Designing a minibinder against phylloplanin

The starting design was a helical minibinder of 66 residues, modelled with its first and third helices against phylloplanin, a protein of flowering plants. All structures were computed, as was every verdict on whether binding rose, fell or held; nothing was measured.

Target: MTLKYFITFLLIAAMAINIPQTLAQLGILSGLLGSVSNIQGTVFCTSKDNMGVKGASVPVFPNAQVQLVCGGKELSNAKTNDDGTFSMMMDPLLLDLASLLSGCNLVVATPLSNCNAKLPSTGGLISTLNFAGITSVGTQTMANIIPSGFHFLPSI

Starting binder: DMINKFELYEMLEALAEYAGPKYEKDIKEIYKLYEELEKMEPGKEEDKQFLKIYSKMVYLVRKIDN

In silico complex, binder last:
């Protein structure tokens, strides 16, 4: 009998006697097994640093192309929704999550002039990444990664 | 909803019980990383350590389940 088979037998037996601690352990293991990572945030229609987050009066940037760029390579992308939000879901093991925080940037490739004709038609918004914690979502855990704050660069 | 350091430790305990003696080296490595985490101040390096621990746990549970 293999160790995995014996452990499976013990877990089944423990569930038959209804031990709440065993059920909590199975929930934890299931969450790790089904783990996902999510890079998410909101893009605002401004060339100013992070100011839209403070005021809530700055318009959002809908239908903007957001790219994850690591080491000069685009690894993932998303478009912002009507509310300016975006989400990139990835396997947490495809990228070293710790290295993602120091080696990657989010780039908004869509010019700001697309959401406001008075804003630049060249350049774009760029942000580094922060860790926003691990959450439980149903039977999964989620590693949450967010932009640190978008800055306008005249040339990207 | 948010998993704190104590909940991360509870996850490590559950993983250690599931892994058994075959994966003792892997589990010891993760416990060592957790000891280092406990000494860190809030900030970017603590966040990186937290993610490193989490990623190693995800890897190990998938390796055992394979």
């Amino acid at each position: 009998m293999t160790l995995k088979y014996f452990i499976t037998f013990l877990l089944i037996a423990a569930m038959a006697i209804n031990i709440p601690q065993t059920l909590a352990q199975l929930g934890i293991l299931s969450g790790l097994l089904g783990s996902v990572s999510n890079i998410q945030g909101t893009v605002f229609c401004t060339s100013k640093d992070n100011m839209g987050v403070k005021g809530a009066s700055v318009p959002v940037f809908p239908n903007a192309q957001v790219q994850l760029v690591c080491g000069g390579k685009e690894l993932s992308n998303a478009k912002t929704n009507d509310d300016g939000t975006f989400s990139m879901m990835m396997d947490p093991l495809l990228l070293d999550l710790a290295s993602l925080l120091s080696g990657c940037n989010l780039v908004v490739a869509t010019p700001l002039s697309n959401c406001n004709a008075k804003l630049p038609s060249t350049g774009g918004l760029i942000s580094t990444l922060n860790f926003a914690g691990i959450t439980s979502v149903g039977t999964q855990t989620m590693a949450n990664i967010i932009p640190s704050g978008f800055h306008f660069l005249p040339s990207i | 909803d948010m998993i704190n350091k104590f909940e991360l430790y509870e996850m490590l305990e559950a993983l250690a019980e599931y892994a058994g003696p075959k994966y003792e080296k892997d589990i010891k490595e993760i416990y060592k990383l957790y000891e280092e985490l406990e000494k860190m101040e809030p900030g970017k390096e603590e966040d990186k350590q937290f993610l490193k621990i989490y990623s190693k746990m995800v890897y190990l549970v998938r390796k055992i389940d394979n």

The binder's first helix lay along target Gln25, Ile28, Leu29 and Leu32, while binder Ile3 paired backbone to backbone with target Ile134. On the third helix, binder Lys44 hydrogen-bonded to target Leu129 and Asn130, and binder Asp47, Phe50 and Leu51 gathered around target Phe131. Further along, binder Tyr54 sat between target Leu32, Ile134 and Thr141, and binder Arg62 formed a salt bridge with target Asp91.

Each candidate carried replacements in the binder and was compared with the baseline, the best design up to that point.

The first candidate, Met2→Asp + Lys48→Asn + Val58→Gln + Arg62→Phe, was predicted to impair binding severely. It could not be placed reliably on the target. Phenylalanine could not reproduce the salt bridge to target Asp91, and glutamine put a polar group where valine had met target Leu93, but no single cause could be separated out.

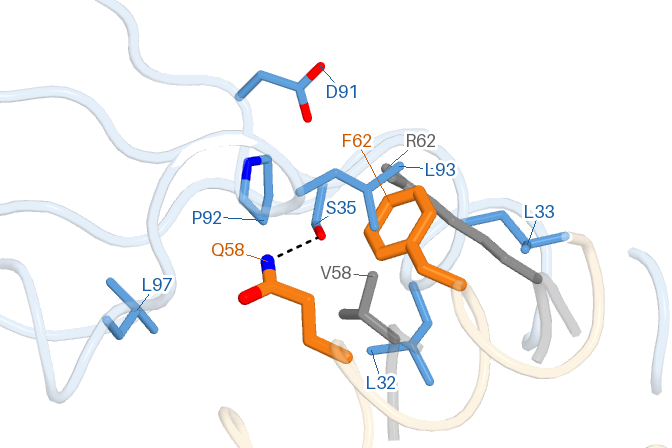
Arg62→Phe and Val58→Gln near target Ser35, Asp91 and Leu93, with old side chains gray, new ones orange and target residues blue. Here and below, any dashes link polar atoms that lie close in one sampled model; a bond that most other predictions lack is treated as absent in the text.

For Glu10→Met + Asp47→Ile + Tyr54→Met + Lys63→Gln, the predicted effect was strongly negative, and the binding mode became uncertain. Binder positions 10 and 63 had made little or no contact. Suspicion therefore fell on the loss of the aspartate beside target Phe131 and of the tyrosine, whose rigid ring and hydrogen bonds to target Ser35 and Thr141 had no counterpart in methionine.

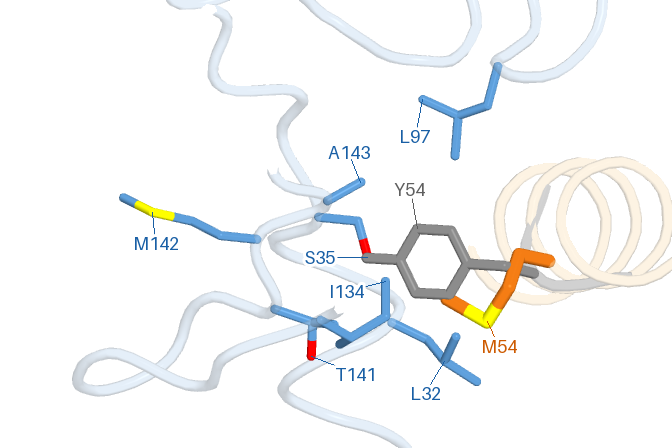
Tyr54→Met among target Leu32, Ser35, Ile134 and Thr141.

Lys22→Trp + Tyr54→Trp + Arg62→Leu + Ile64→Tyr was predicted to weaken binding. Trp54 reached target Pro92, Leu97 and Ala143 and kept the hydrogen bond to Thr141, though it lost touch with Leu32. Leu62 offered only nonpolar contact, giving up the salt bridge and backbone hydrogen bonds, which may have outweighed any gain from the larger ring. The other two replacements added almost no contact.

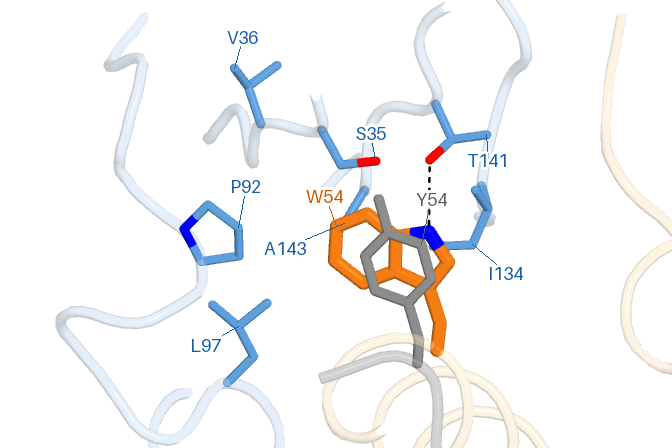
Tyr54→Trp among target Pro92, Leu97, Thr141 and Ala143.

Met2→Leu + Phe50→Met + Tyr59→Val + Ile64→Val was predicted to be harmful. Leu2 and Val59 kept their predecessors' partners, whereas Met50 left target Phe131 and only grazed Ile134. Binder Tyr54 and Val58 also lost interactions with target Ser35. The interface had loosened in several places, without an identifiable culprit.

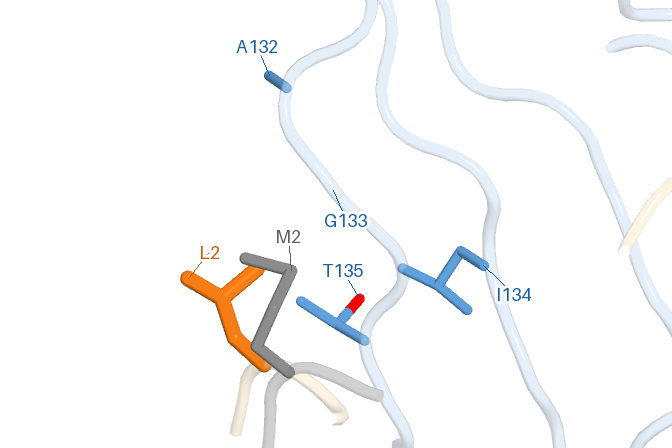
Met2→Leu beside target Gly133 and Thr135.

Lys52→Arg was predicted to improve binding. The lysine had made no lasting contact, and the arginine merely brushed target Ala98. However, binder Lys48, one helical turn away, gained contact with target Leu101 and a hydrogen bond to Ser102, so the benefit may have been indirect. This candidate became the baseline.

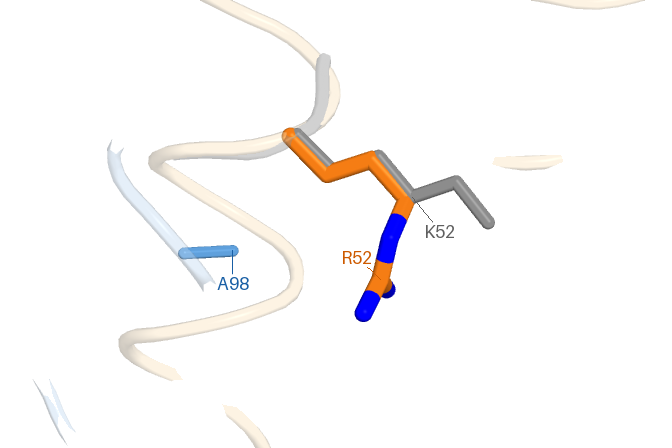
Lys52→Arg near target Ala98.

Ala14→Ile was predicted to leave binding about the same. The larger side chain kept target Gln25 and Ile28 and also reached Leu29. This hydrophobic patch evidently had room for it, but the added contact brought no clear advantage, and the baseline stayed.

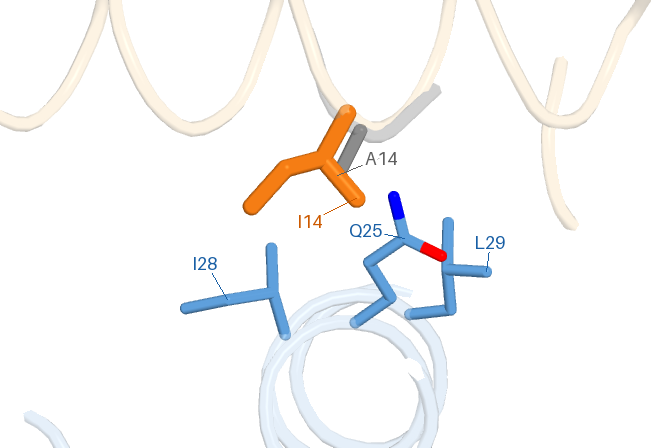
Ala14→Ile against target Gln25, Ile28 and Leu29.

Tyr18→Leu was predicted to be harmless, though no advance, and was not retained. Both side chains rested against target Leu29, suggesting that nonpolar surface sufficed here, without the ring or hydroxyl.

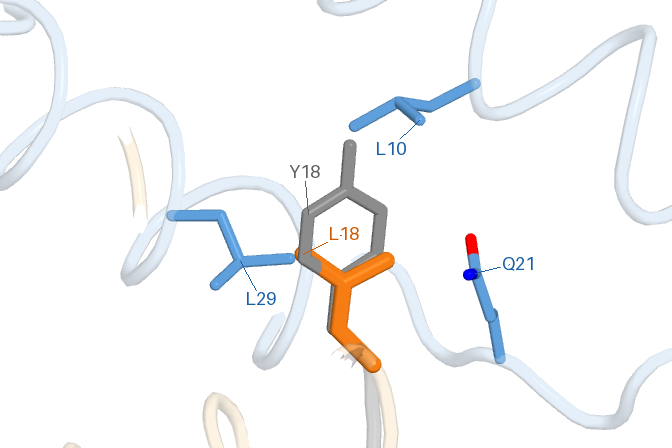
Tyr18→Leu near target Leu29, with the old binder superimposed on the new pose.

With Leu15→Arg + Lys44→Ser + Leu51→Val + Arg62→Glu, predicted binding weakened sharply and no dependable complex emerged. Arginine put a charge where leucine had met target Leu29. Serine was probably too short for the lysine's hydrogen bonds, and valine had less bulk to offer target Leu97, Leu101 and Phe131. Glutamate would be expected to repel target Asp91. Any of these could have contributed.

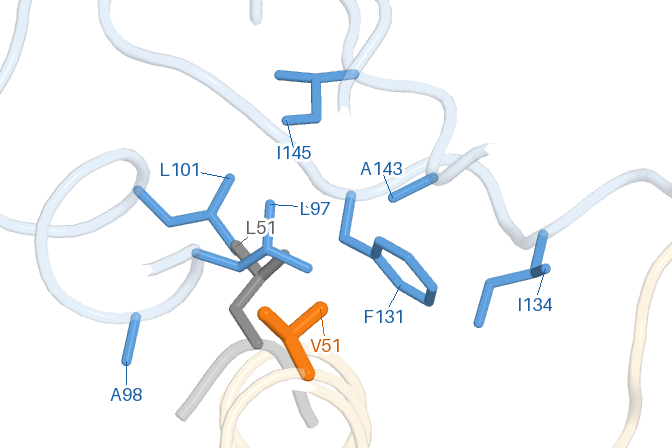
Leu51→Val among target Leu97, Ala98, Leu101 and Phe131.

The predicted effect of Ile3→Met + Ala14→Arg + Asp47→Asn + Lys48→Leu was negative. Met3 and Arg14 preserved the earlier contacts, but Asn47 only skimmed target Phe131, and Leu48 could not hydrogen-bond to target Ser102. Binder Lys44 also lost its hold on target Leu101 and Leu129, pointing to the beginning of the third helix as the likely trouble spot.

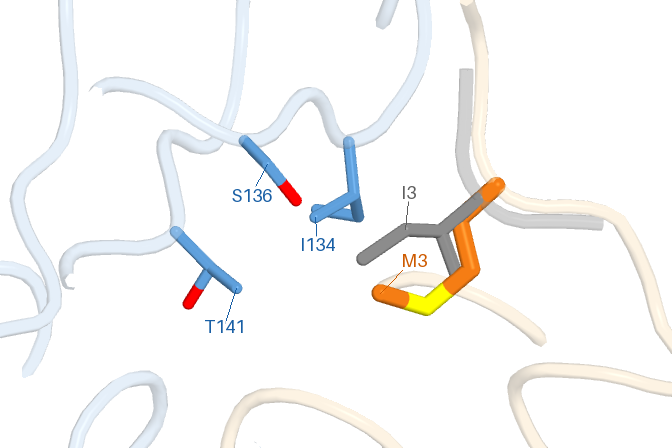
Ile3→Met near target Ile134, Ser136 and Thr141.

Tyr54→Ala was predicted to be very harmful, and the model no longer settled on a trustworthy arrangement. A methyl group presumably left empty the pocket that the ring had filled between target Leu32, Ile134 and Thr141. Made alone, this replacement showed how heavily the predicted interface depended on position 54.

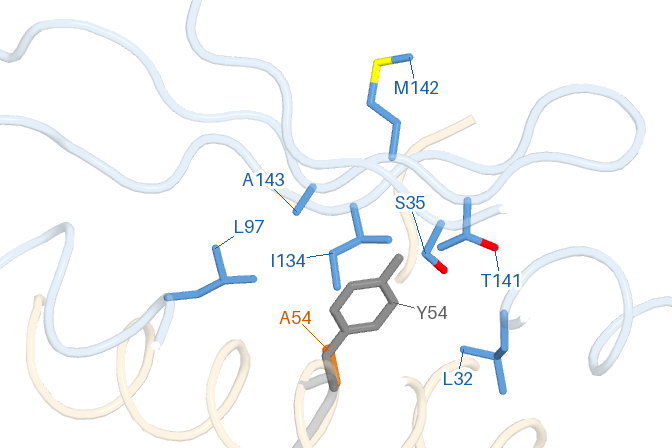
Tyr54→Ala among target Leu32, Ile134 and Thr141.

Tyr54→His was predicted to impair binding greatly. Histidine kept the contact with target Ile134 and the hydrogen bond to Thr141, but lost Leu32 and Ser35. Further away, binder Lys44 and Lys48 slipped off target Leu101. A smaller, more polar ring apparently could not fill this largely hydrophobic pocket, even with a hydrogen bond in place.

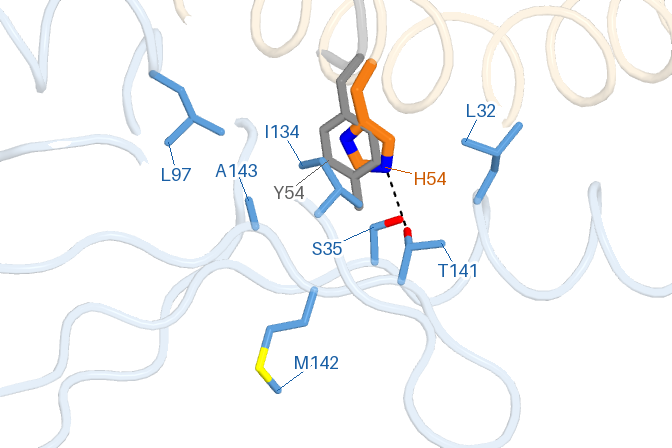
Tyr54→His among target Leu32, Ser35, Ile134 and Thr141.

Ala14→Lys + Arg52→Lys + Val61→Leu + Arg62→Val had a large negative predicted effect. Leu61 spread onto target Leu29 and Leu33, but Val62 lost the salt bridge to target Asp91 and Lys14 brought a charge beside target Ile28 and Leu29. With position 52 reverted, the hydrogen bond from binder Lys48 to target Ser102 also disappeared. The new hydrophobic contacts seemingly could not compensate.

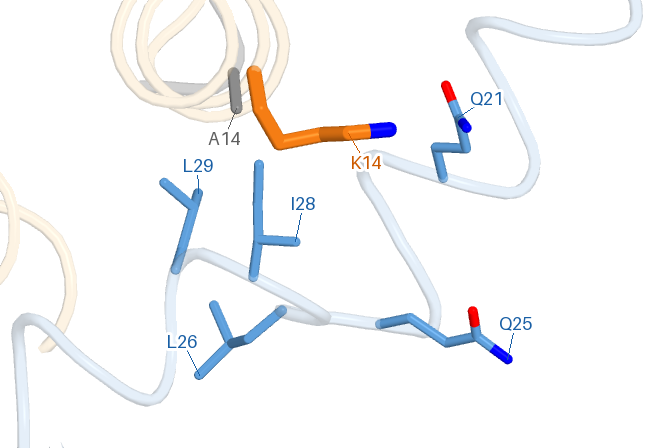
Ala14→Lys near target Gln25, Ile28 and Leu29.

Ile3→Leu + Ala14→Gln + Lys48→Arg + Arg52→Asn was predicted to weaken binding substantially. Leu3 maintained the backbone pairing, while Gln14 retained target Ile28 but not Gln25. Arg48 and Asn52 both stood clear of the target, leaving the helix around target Ala98 and Ser102 less well covered. In this combination, keeping a positive charge at position 48 did not keep the lysine's contacts.

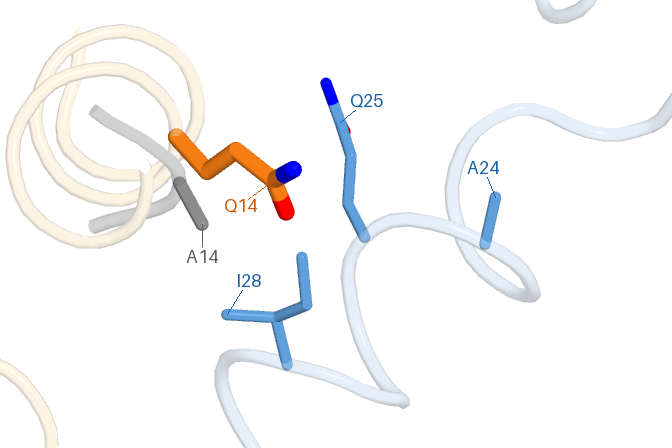
Ala14→Gln near target Ala24, Gln25 and Ile28.

For Met2→Ile + Glu41→Pro + Val61→Leu + Asp65→Asn, the predicted effect was roughly neutral, and the baseline stood. Leu61 added target Leu29 and Leu33, the contacts of Ile2 and Asn65 became faint, and Pro41 lay outside the interface. Small gains and losses may have cancelled. Binder Tyr54 lost its hydrogen bond to target Ser35, which suggested that this bond was dispensable.

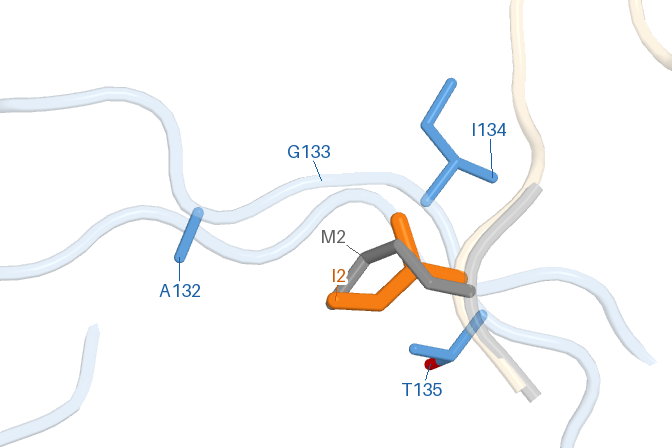
Met2→Ile along target Ala132, Gly133, Ile134 and Thr135.

Asp47→Phe was predicted to do considerable harm to binding. The new ring met target Phe131, as the aspartate had, but binder Lys44 and Lys48 both lost target Leu101, and Lys44 lost its bond to the backbone of target Leu129. An aromatic partner for Phe131 might have looked attractive, yet the aspartate's small size or negative charge may have helped position the neighbouring lysines.

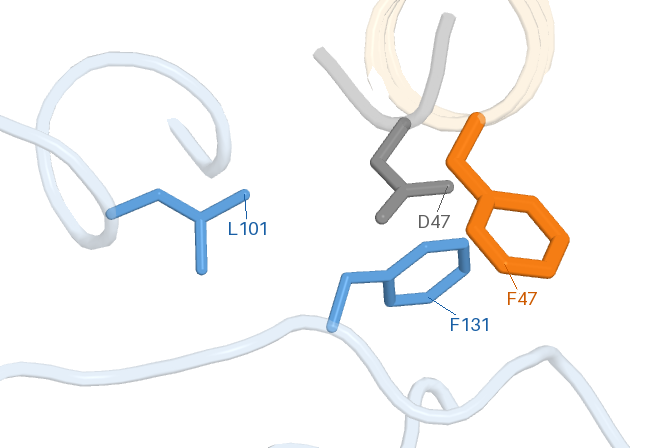
Asp47→Phe near target Leu101 and Phe131.

Met2→Thr + Ala14→Ile + Phe50→Met + Tyr54→Phe was predicted to strengthen binding. Phe54 gave up the tyrosine's hydrogen bonds but kept target Leu32, Ile134 and Thr141 and made further nonpolar contact with Ser35, Pro92, Leu97 and Ala143. Ile14 reached target Leu29, while Thr2 retained only target Gly133 and Met50 only target Phe131. A better-seated ring was a plausible explanation, since Ile14 alone had been neutral and Met50 had appeared in a poorer candidate, but Phe54 was never tested alone. All four replacements entered the baseline.

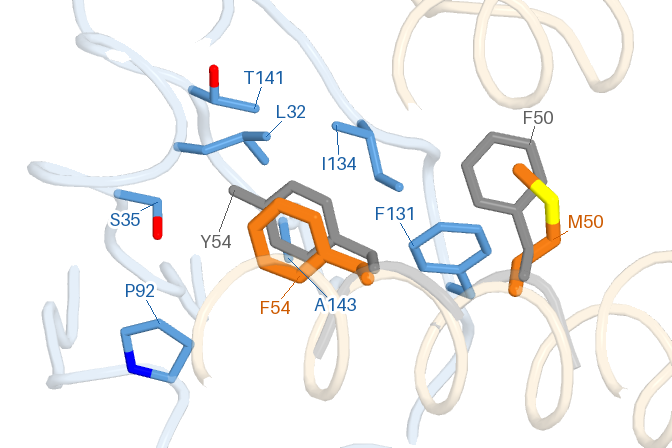
Tyr54→Phe and Phe50→Met among target Leu32, Pro92, Phe131, Ile134 and Ala143.

Ile3→Val + Lys44→Asn + Lys48→His + Arg62→Lys was predicted to impair binding markedly. Val3 kept the backbone pairing, and Lys62 kept the salt bridge to target Asp91, though not the backbone hydrogen bonds to target Leu33 and Ser35. Asn44 and His48 disengaged from the target, and binder Thr2, Met50 and Arg52 lost contacts too. The shorter side chains probably could not span the distance the lysines had covered.

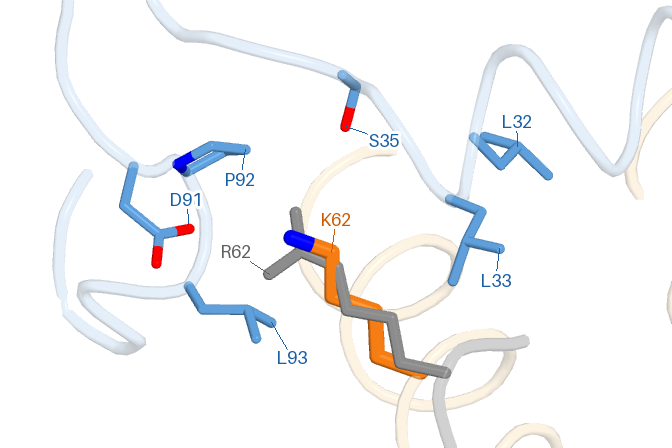
Arg62→Lys near target Leu33, Ser35, Asp91 and Leu93.

The best design overall therefore carried Met2→Thr + Ala14→Ile + Phe50→Met + Lys52→Arg + Tyr54→Phe. Its interface was modelled with confidence, and it was predicted to bind far better than the starting design.

Final binder: DTINKFELYEMLEILAEYAGPKYEKDIKEIYKLYEELEKMEPGKEEDKQMLRIFSKMVYLVRKIDN

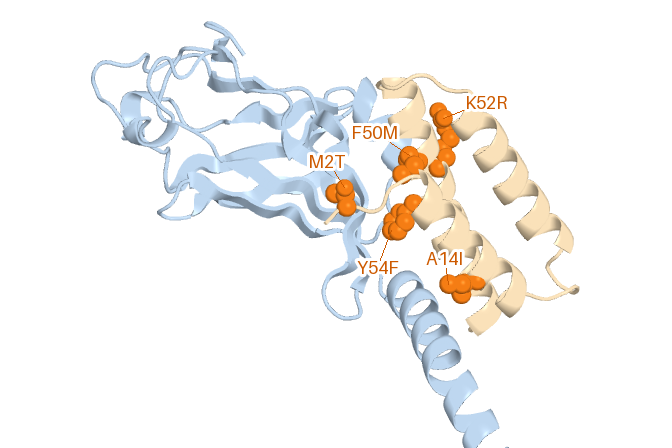
The final complex, with the target pale blue, the binder pale orange and side chains that differ from the start as orange spheres.

Taken together, the predictions favored a large, hydrophobic aromatic ring at binder position 54, in the pocket lined by target Leu32, Pro92, Leu97, Ile134, Thr141 and Ala143. Phenylalanine served in the best design, alanine and histidine were to be avoided, and tryptophan and methionine appeared only in poorer combinations. Nonpolar side chains at binder positions 11, 14, 18 and 61 covered the target helix from Ile28 to Leu32, with some freedom in size, while binder Met50 and Leu51 met target Phe131. Binder Ile3 supplied backbone pairing with target Ile134.

Around that core, the predictions favored long, positively charged side chains: binder Lys44 toward target Leu129 and Asn130, Lys48 toward Ser102, Arg52 beside Ala98, and Arg62 toward Asp91 and the backbone of Leu33 and Ser35. Every candidate that replaced Lys44, Lys48 or Arg62 fared worse, although each carried other replacements too. The predictions also favored keeping the small, acidic Asp47 rather than a bulky ring, and avoiding any gain in hydrophobic contact that came at the expense of these polar anchors.